A tyrosine sits on a helix of the barnase inhibitor from Betaproteobacteria, its aromatic ring set among acidic neighbors. That protein is our target, and the binder is a 114-residue nanobody with three binding loops, CDR1 to CDR3.

Target: MKTVTLDGAAVKDEPSFHAECQRVFGFPTFYGGNMSAWVDCMGYLDEPDAGMSAVSVQLGEILVLEVKSADAFKSAAPSLWLAFLECVAFVNWRRVEAGARPILAVSAYA

Starting nanobody: QVQLVESGGGLVQAGGSLRLSCAASGSISSAFGVGWYRQAPGKQRELVAAIFRLSGIKYADSVKGRFTLSRDNAKNTVYLQMNSLKPEDTAVYYCNVHEARSYWGQGTQVTVSS

Predicted structure:
Amino acid sequence: MKTVTLDGAAVKDEPSFHAECQRVFGFPTFYGGNMSAWVDCMGYLDEPDAGMSAVSVQLGEILVLEVKSADAFKSAAPSLWLAFLECVAFVNWRRVEAGARPILAVSAYA
Amino acid sequence: QVQLVESGGGLVQAGGSLRLSCAASGSISSAFGVGWYRQAPGKQRELVAAIFRLSGIKYADSVKGRFTLSRDNAKNTVYLQMNSLKPEDTAVYYCNVHEARSYWGQGTQVTVSS
């Protein structure tokens, strides 16, 4: 099990969310800064050779995405918080539909 | 299981063109990512161009305007048209198809002489 932490207090809107994620994960310079790009990058967490994230997990391992100050995130950008959770679920769903295991878990706290 | 066979590599003079092809043994129309990576001696593998299912086509900054990625879903084939080639484009080029996992070709050598 591998854990990375997002600073929920740093998230005010979509640009700041994507900046925080790019900082934490090391997304490539062509990263589009939208949830579609986020979903595409997360699909490669167990494929470090694809260069979509500097953070990687081993085959079959789950990345725990900790969100500290989650109340700050929810208060500042409630629609984005929901979209974030839906995209986490979508990344896992497409893997399960293709016969693989889920790869993301969210641990959120204030 | 998806098998990938690259072709079209070779030796070319600077300013020249090459077209890489990657034939897949199965459908690529629903893949999450389809594209080309390259690795020069002593360097890490880097993305050259890919079609991501949600984000569309992306190119490395170093190849924008010179390389064009396309695909033919009926033939399960992806193409990389490489124009205005430079010596720094010299590398082994790998086809990649990503679904729940990545499938990689064996690679095809591209060498650009000055």
């Amino acid at each position: 099990m591998k854990t990375v932490t997002l600073d929920g207090a740093a998230v005010k809107d979509e640009p700041s969310f994507h900046a925080e994620c790019q900082r934490v994960f090391g997304f490539p310079t062509f990263y589009g800064g939208n949830m579609s790009a986020w979903v595409d990058c997360m699909g490669y967490l167990d494929e470090p050779d694809a260069g979509m994230s500097a953070v990687s997990v081993q085959l079959g391992e789950i990345l725990v995405l900790e969100v500290k100050s989650a109340d700050a995130f929810k208060s500042a950008a409630p629609s984005l918080w929901l979209a974030f959770l839906e995209c986490v679920a979508f990344v896992n769903w497409r893997r399960v539909e293709a016969g693989a295991r889920p790869i993301l878990a969210v641990s959120a706290y204030a | 299981q998806v098998q990938l066979v690259e072709s079209g590599g070779g030796l070319v003079q600077a300013g020249g063109s090459l077209r890489l092809s990657c034939a897949a043994s199965g459908s690529i129309s629903s893949a999450f990512g389809v594209g080309w990576y390259r690795q020069a001696p002593g360097k890490q593998r880097e993305l050259v161009a890919a079609i991501f299912r949600l984000s569309g086509i992306k190119y490395a900054d170093s190849v924008k305007g010179r390389f064009t990625l396309s695909r033919d879903n009926a033939k399960n084939t992806v193409y990389l048209q490489m124009n205005s080639l430079k010596p720094e484009d010299t590398a082994v080029y790998y086809c990649n198809v990503h679904e729940a996992r990545s499938y990689w070709g064996q690679g095809t050598q591209v060498t650009v002489s000055s």

The tyrosine is target Y44, with numbering sequential along each chain rather than by an antibody scheme. All structures and binding effects here are computed, and none has been tested experimentally. Each mutant is built on the current lead and compared with it.

## L54I

Binder L54 lies in CDR2, its contacts unknown because the starting design has no reliable placement on the target. True or false: L54I weakens binding.

Result: True, predicted binding is weaker. Moving the side chain's branch toward the backbone still gives no settled complex, so contacts cannot explain the drop.

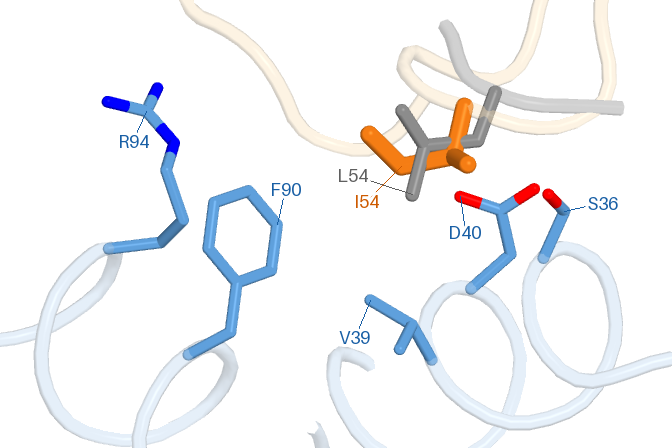
L54I near target S36, V39 and D40, with the old side chain gray, the new one orange and target residues blue. Throughout, dashed lines are the polar contacts of just the one model drawn; a bond that most other predictions lack is treated as absent in the text.

## A100G

Binder A100, in CDR3, also has no assignable contacts. What does removing its methyl group with A100G do to affinity?

Result: It raises predicted affinity greatly, and this becomes the current lead. The nanobody now settles into place, with G100 grazing target D46, R95, A98 and A100. Glycine may relieve crowding or let the loop bend more freely.

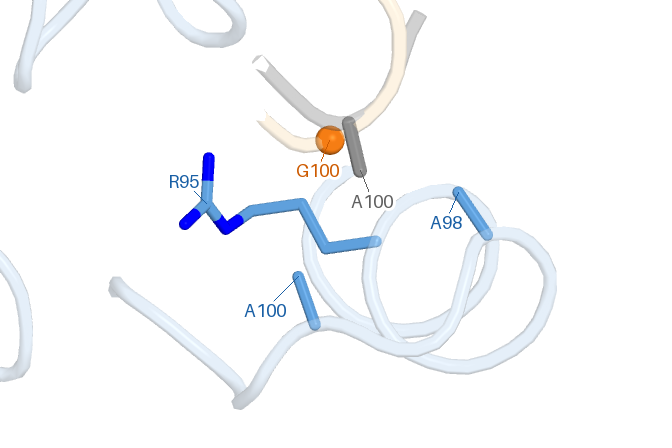
A100G beside target R95, A98 and A100.

## G33Y and F52Y

Binder G33 in CDR1 brushes target Y44, while F52 in CDR2 rests against target F30, D40, Y44 and M52. How would binding shift if both became tyrosine?

Result: It is predicted to weaken sharply. No dependable complex emerges. A ring at 33 may crowd target Y44, though the pairing obscures each mutation's role.

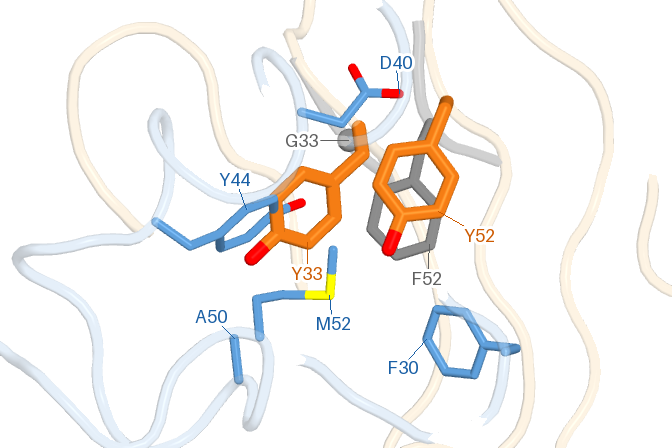
F52Y and G33Y, overlaid on the earlier pose, near target F30, Y44 and M52.

## L54S and G100L

Binder L54 lies against target S36, V39 and D40, and its backbone hydrogen-bonds to D40. Binder G100 skims the area around target R95. Is L54S with G100L worth making for tighter binding?

Result: No, modeled binding is far worse. The placement becomes uncertain, perhaps because serine gives up nonpolar contact, leucine overfills position 100, or both.

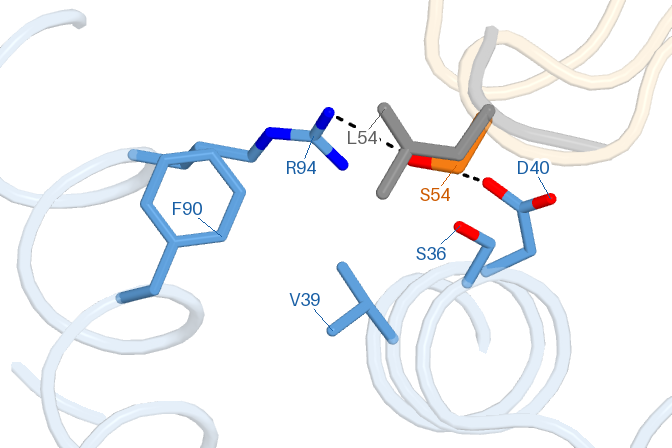
L54S near target S36, V39 and D40.

## F52L, Y59G and S102Q

Binder F52 covers the patch around target Y44, Y59 in CDR2 has no lasting contact, and S102 in CDR3 hydrogen-bonds to target E47. Where does this triple mutant belong: stronger, weaker or unchanged?

Result: Much weaker in the prediction, with no clear binding mode. Losing the flat ring or lengthening the hydrogen-bond donor could spoil the fit.

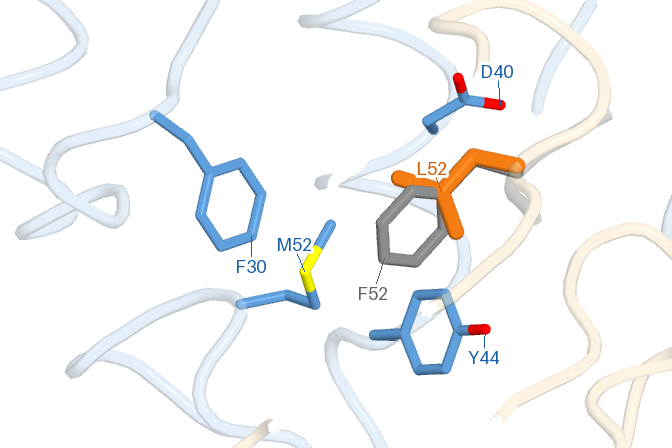
F52L, overlaid on the earlier pose, with target F30, D40, Y44 and M52.

## L54N and S102G

Binder L54 touches target V39 and its neighbors, and binder S102 bonds to target E47. True or false: L54N with S102G binds less well than the current lead.

Result: True, by a wide predicted margin. The nanobody no longer docks reliably. Asparagine is near leucine's size but polar, and glycine has no hydroxyl, so either could be responsible.

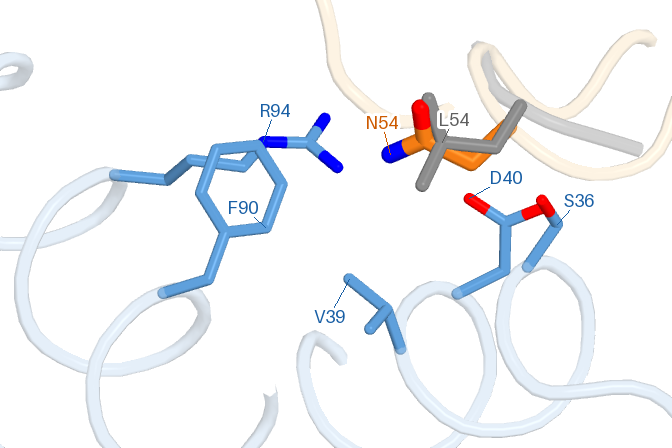
L54N, overlaid on the earlier pose, near target S36, V39 and D40.

## H98L

Binder H98 in CDR3 leans on target Y44 and hydrogen-bonds to the backbone of target G43. What does H98L do to affinity?

Result: It cuts predicted affinity steeply, leaving no trustworthy pose. Leucine's side chain cannot make that hydrogen bond, which this version of the interface may depend on.

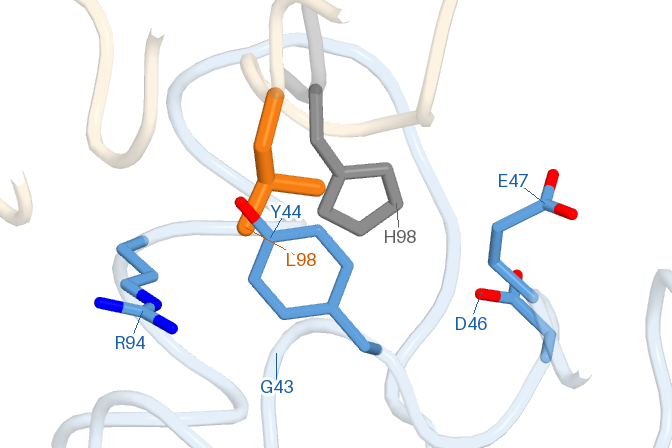
H98L beside target G43 and Y44.

## F32D, H98K and S102K

Binder F32 in CDR1 lies against target R94 and R95, H98 meets target G43 and Y44, and S102 bonds to target E47. How would these three charged replacements shift binding?

Result: It is expected to weaken. D32 forms a salt bridge with target R94, and K98 keeps histidine's contacts while pairing with target D46. However, K98 also sits near the positive target R95, K102 loses the hydrogen bond, and binder W104 leaves target D49. The new salt bridges apparently cannot cover those costs and the lost ring.

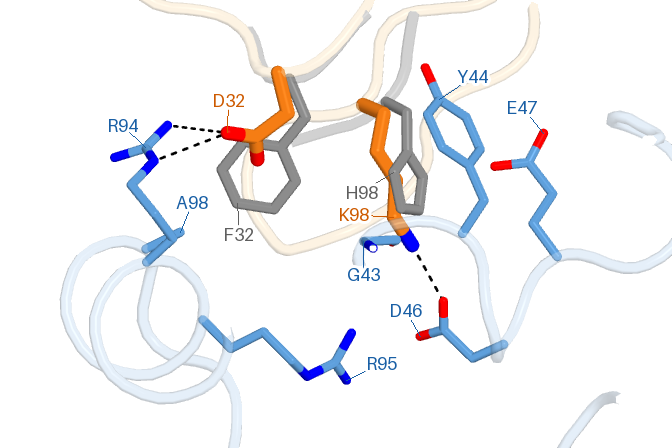
H98K and F32D with target Y44, D46, R94 and R95.

## F52W and L54M

Binder F52 and L54 together span target F30, S36, V39, D40, Y44 and M52. Are tryptophan and methionine worth installing here?

Result: No, predicted binding falls. W52 retains only target Y44, M54 retains only target D40 without the backbone bond, and binder K58 loses target F30. The bigger ring and longer chain seem to match this surface less closely.

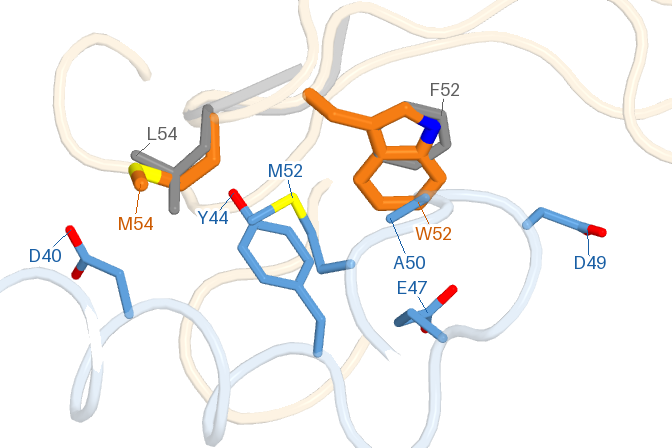
L54M and F52W, with the old binder overlaid on the new pose, near target D40 and Y44.

## G33T, S55R and H98F

Binder G33 and H98 both touch target Y44, while S55 in CDR2 hydrogen-bonds to target D40 through backbone and side chain. Is this mutant stronger, weaker or unchanged?

Result: Far weaker, as computed, with no convincing complex. Arginine complements aspartate in charge but may not reproduce serine's close bonding geometry. Added bulk at 33 or the lost polar ring at 98 could also matter.

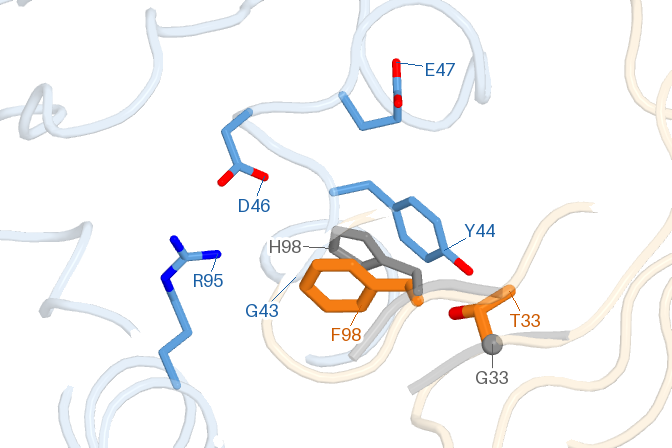
H98F and G33T, overlaid on the earlier pose, near target G43 and Y44.

## R53E, H98L and E99I

Binder R53 in CDR2 sits near the likewise positive target R94, H98 bonds to target G43, and E99 in CDR3 grazes target A98. True or false: these three mutations weaken binding.

Result: False, predicted binding is far stronger, and all three enter the current lead. E53 makes a salt bridge with target R94, L98 nestles against target G43 and Y44, and I99 still only grazes target A98. Binder G100 gains a backbone hydrogen bond to target R95, which binder F32 stops touching.

Turning repulsion into attraction is a plausible driver, although R53E is not tested alone. H98L hurt by itself, so its company evidently matters.

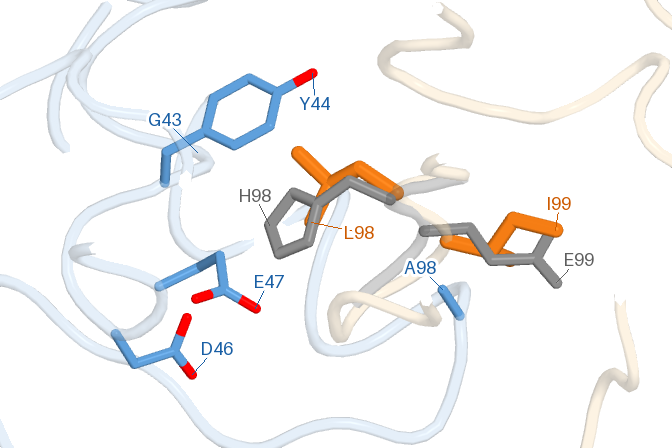
H98L and E99I with target G43, Y44 and A98.

## G33K

Binder G33 just reaches target Y44. What does giving it a long, charged side chain with G33K do to affinity?

Result: It reduces computed affinity drastically, and the pose becomes unreliable. Together with the tyrosine and threonine mutants, this suggests there is little room here.

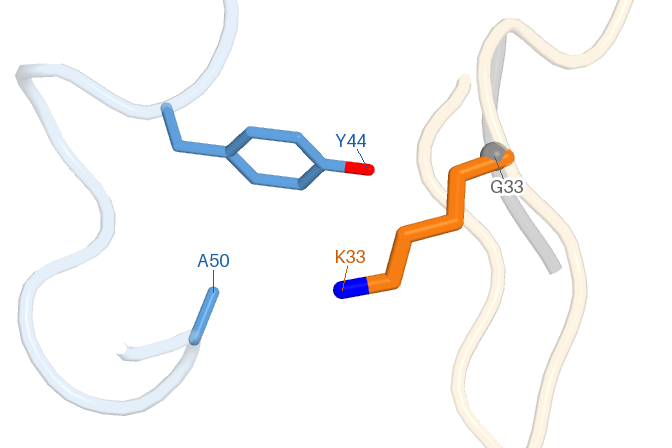
G33K beside target Y44 and A50.

## L54D, S55G and K58Y

In CDR2, L54 contacts target S36 and V39, S55 bonds to the backbone of target A37, and both bond to target D40. Binder K58 rests on target F30. How would replacing all three shift binding?

Result: It is predicted to weaken severely, with no well-defined placement. Aspartate at 54 could repel target D40 just as S55G removes a hydroxyl that binds it. The part K58Y plays is unclear.

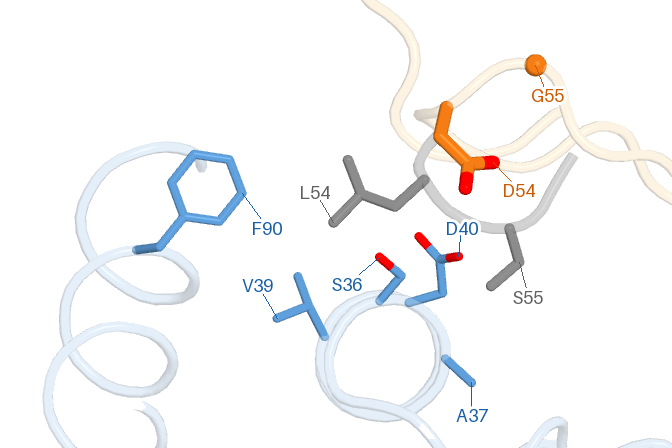
L54D and S55G, overlaid on the earlier pose, near target A37, V39 and D40.

## S29A and F52Y

Binder S29 in CDR1 makes no consistent contact, while F52 touches target D40, Y44 and M52. Is S29A with F52Y worth synthesizing?

Result: Likely yes, since predicted binding improves, and both join the current lead. Y52 keeps those partners and adds target F30, while binder F32 regains target R95. Its location makes tyrosine the likelier contributor, though S29A could act indirectly. This also points to G33Y as the trouble in the earlier tyrosine pair.

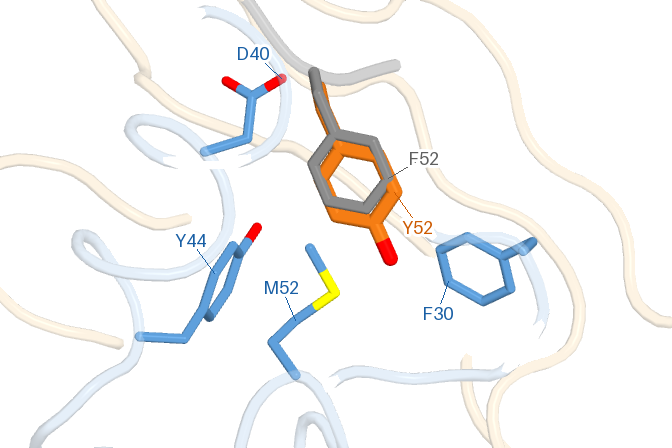
F52Y among target F30, D40, Y44 and M52.

## I99S

Binder I99 makes only glancing contact with target A98. Which bin does I99S fall into: stronger, weaker or no change?

Result: Essentially no predicted change, so the current lead keeps I99. Serine makes the same light contact, and binder F32 picks up target A98. A nonpolar side chain seems unnecessary at 99.

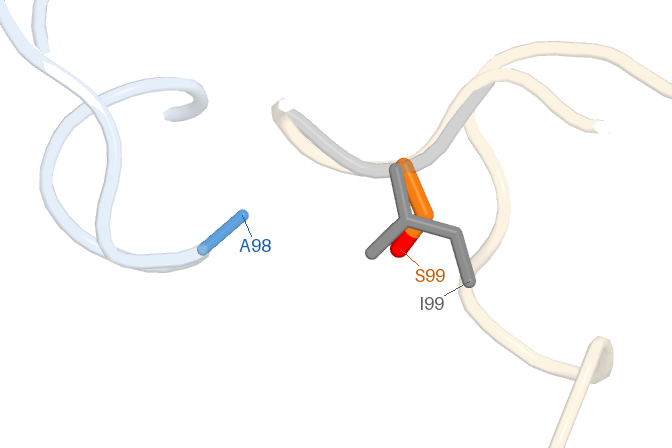
I99S next to target A98.

## L54G

Binder L54 sits against target S36, V39 and D40, bonding to the last through its backbone. True or false: removing its side chain with L54G weakens binding.

Result: True, modeled binding is far weaker, and the docking is no longer reliable. Glycine retains the backbone groups, so the loss probably reflects missing packing or a floppier loop.

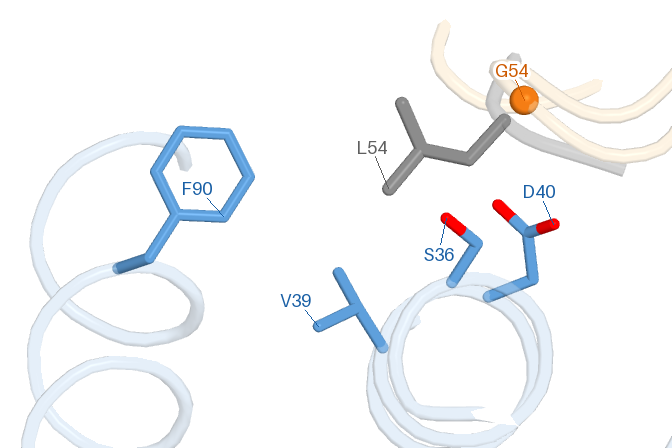
L54G, overlaid on the earlier pose, near target S36, V39 and D40.

## Y52F, E53R and L98H

Binder Y52 and L98 both press on target Y44, and E53 pairs with target R94. What does restoring the three original residues do to affinity?

Result: It lowers predicted affinity greatly. F52 keeps tyrosine's partners, and H98 touches target Y44 while hydrogen-bonding to target G43 and D46. R53, however, merely brushes target D40 and R94. The lost salt bridge is the leading suspect, though three residues change at once.

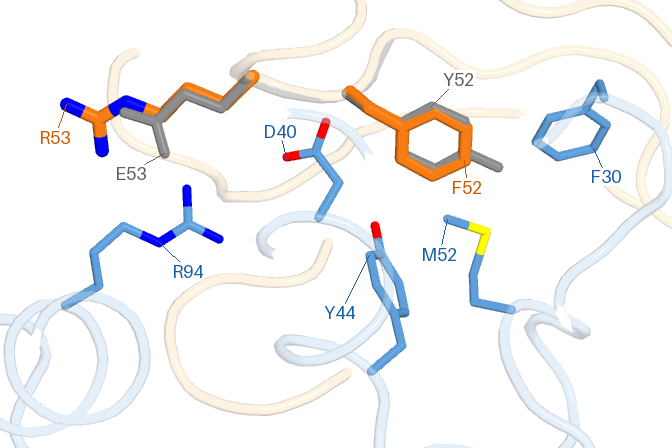
Y52F and E53R with target F30, D40, Y44 and R94.

## What this target wants

The best design overall carries S29A, F52Y, R53E, H98L, E99I and A100G. It has a confidently modeled interface and is predicted to bind far better than the start.

Final nanobody: QVQLVESGGGLVQAGGSLRLSCAASGSIASAFGVGWYRQAPGKQRELVAAIYELSGIKYADSVKGRFTLSRDNAKNTVYLQMNSLKPEDTAVYYCNVLIGRSYWGQGTQVTVSS

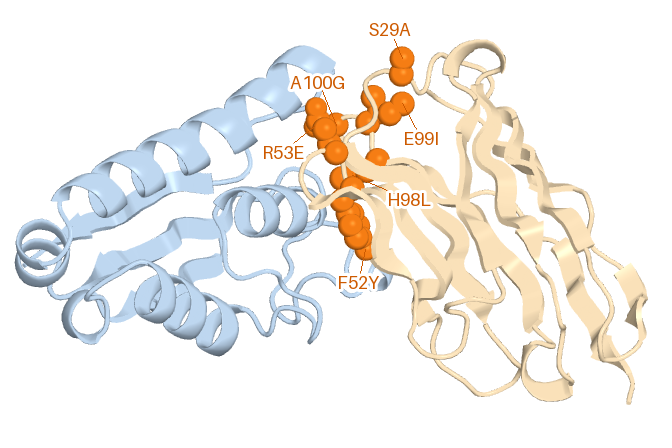
The final complex, with the target pale blue, the binder pale orange and side chains changed from the start as orange spheres.

The predictions favor an interface built around CDR2: tyrosine at 52 against target F30, Y44 and M52, glutamate at 53 facing target R94, leucine at 54 on target S36 and V39, and serine at 55 bonding to target D40.

They also favor glycine at binder 33 and 100. Leucine at 98 suits target Y44 in the designs that also carry E53, while 99 accepts isoleucine or serine. Supporting contacts come from binder F32 on target R94 and R95, binder S102 and W104 on target E47, and binder L47 and K58 on target F30.

The models argue against side chains at 33, a positive charge at 53, and tryptophan or leucine at 52, although those last two appear only alongside other mutations. Above all, they favor leaving L54 alone, since every mutant that replaces it is predicted to bind worse.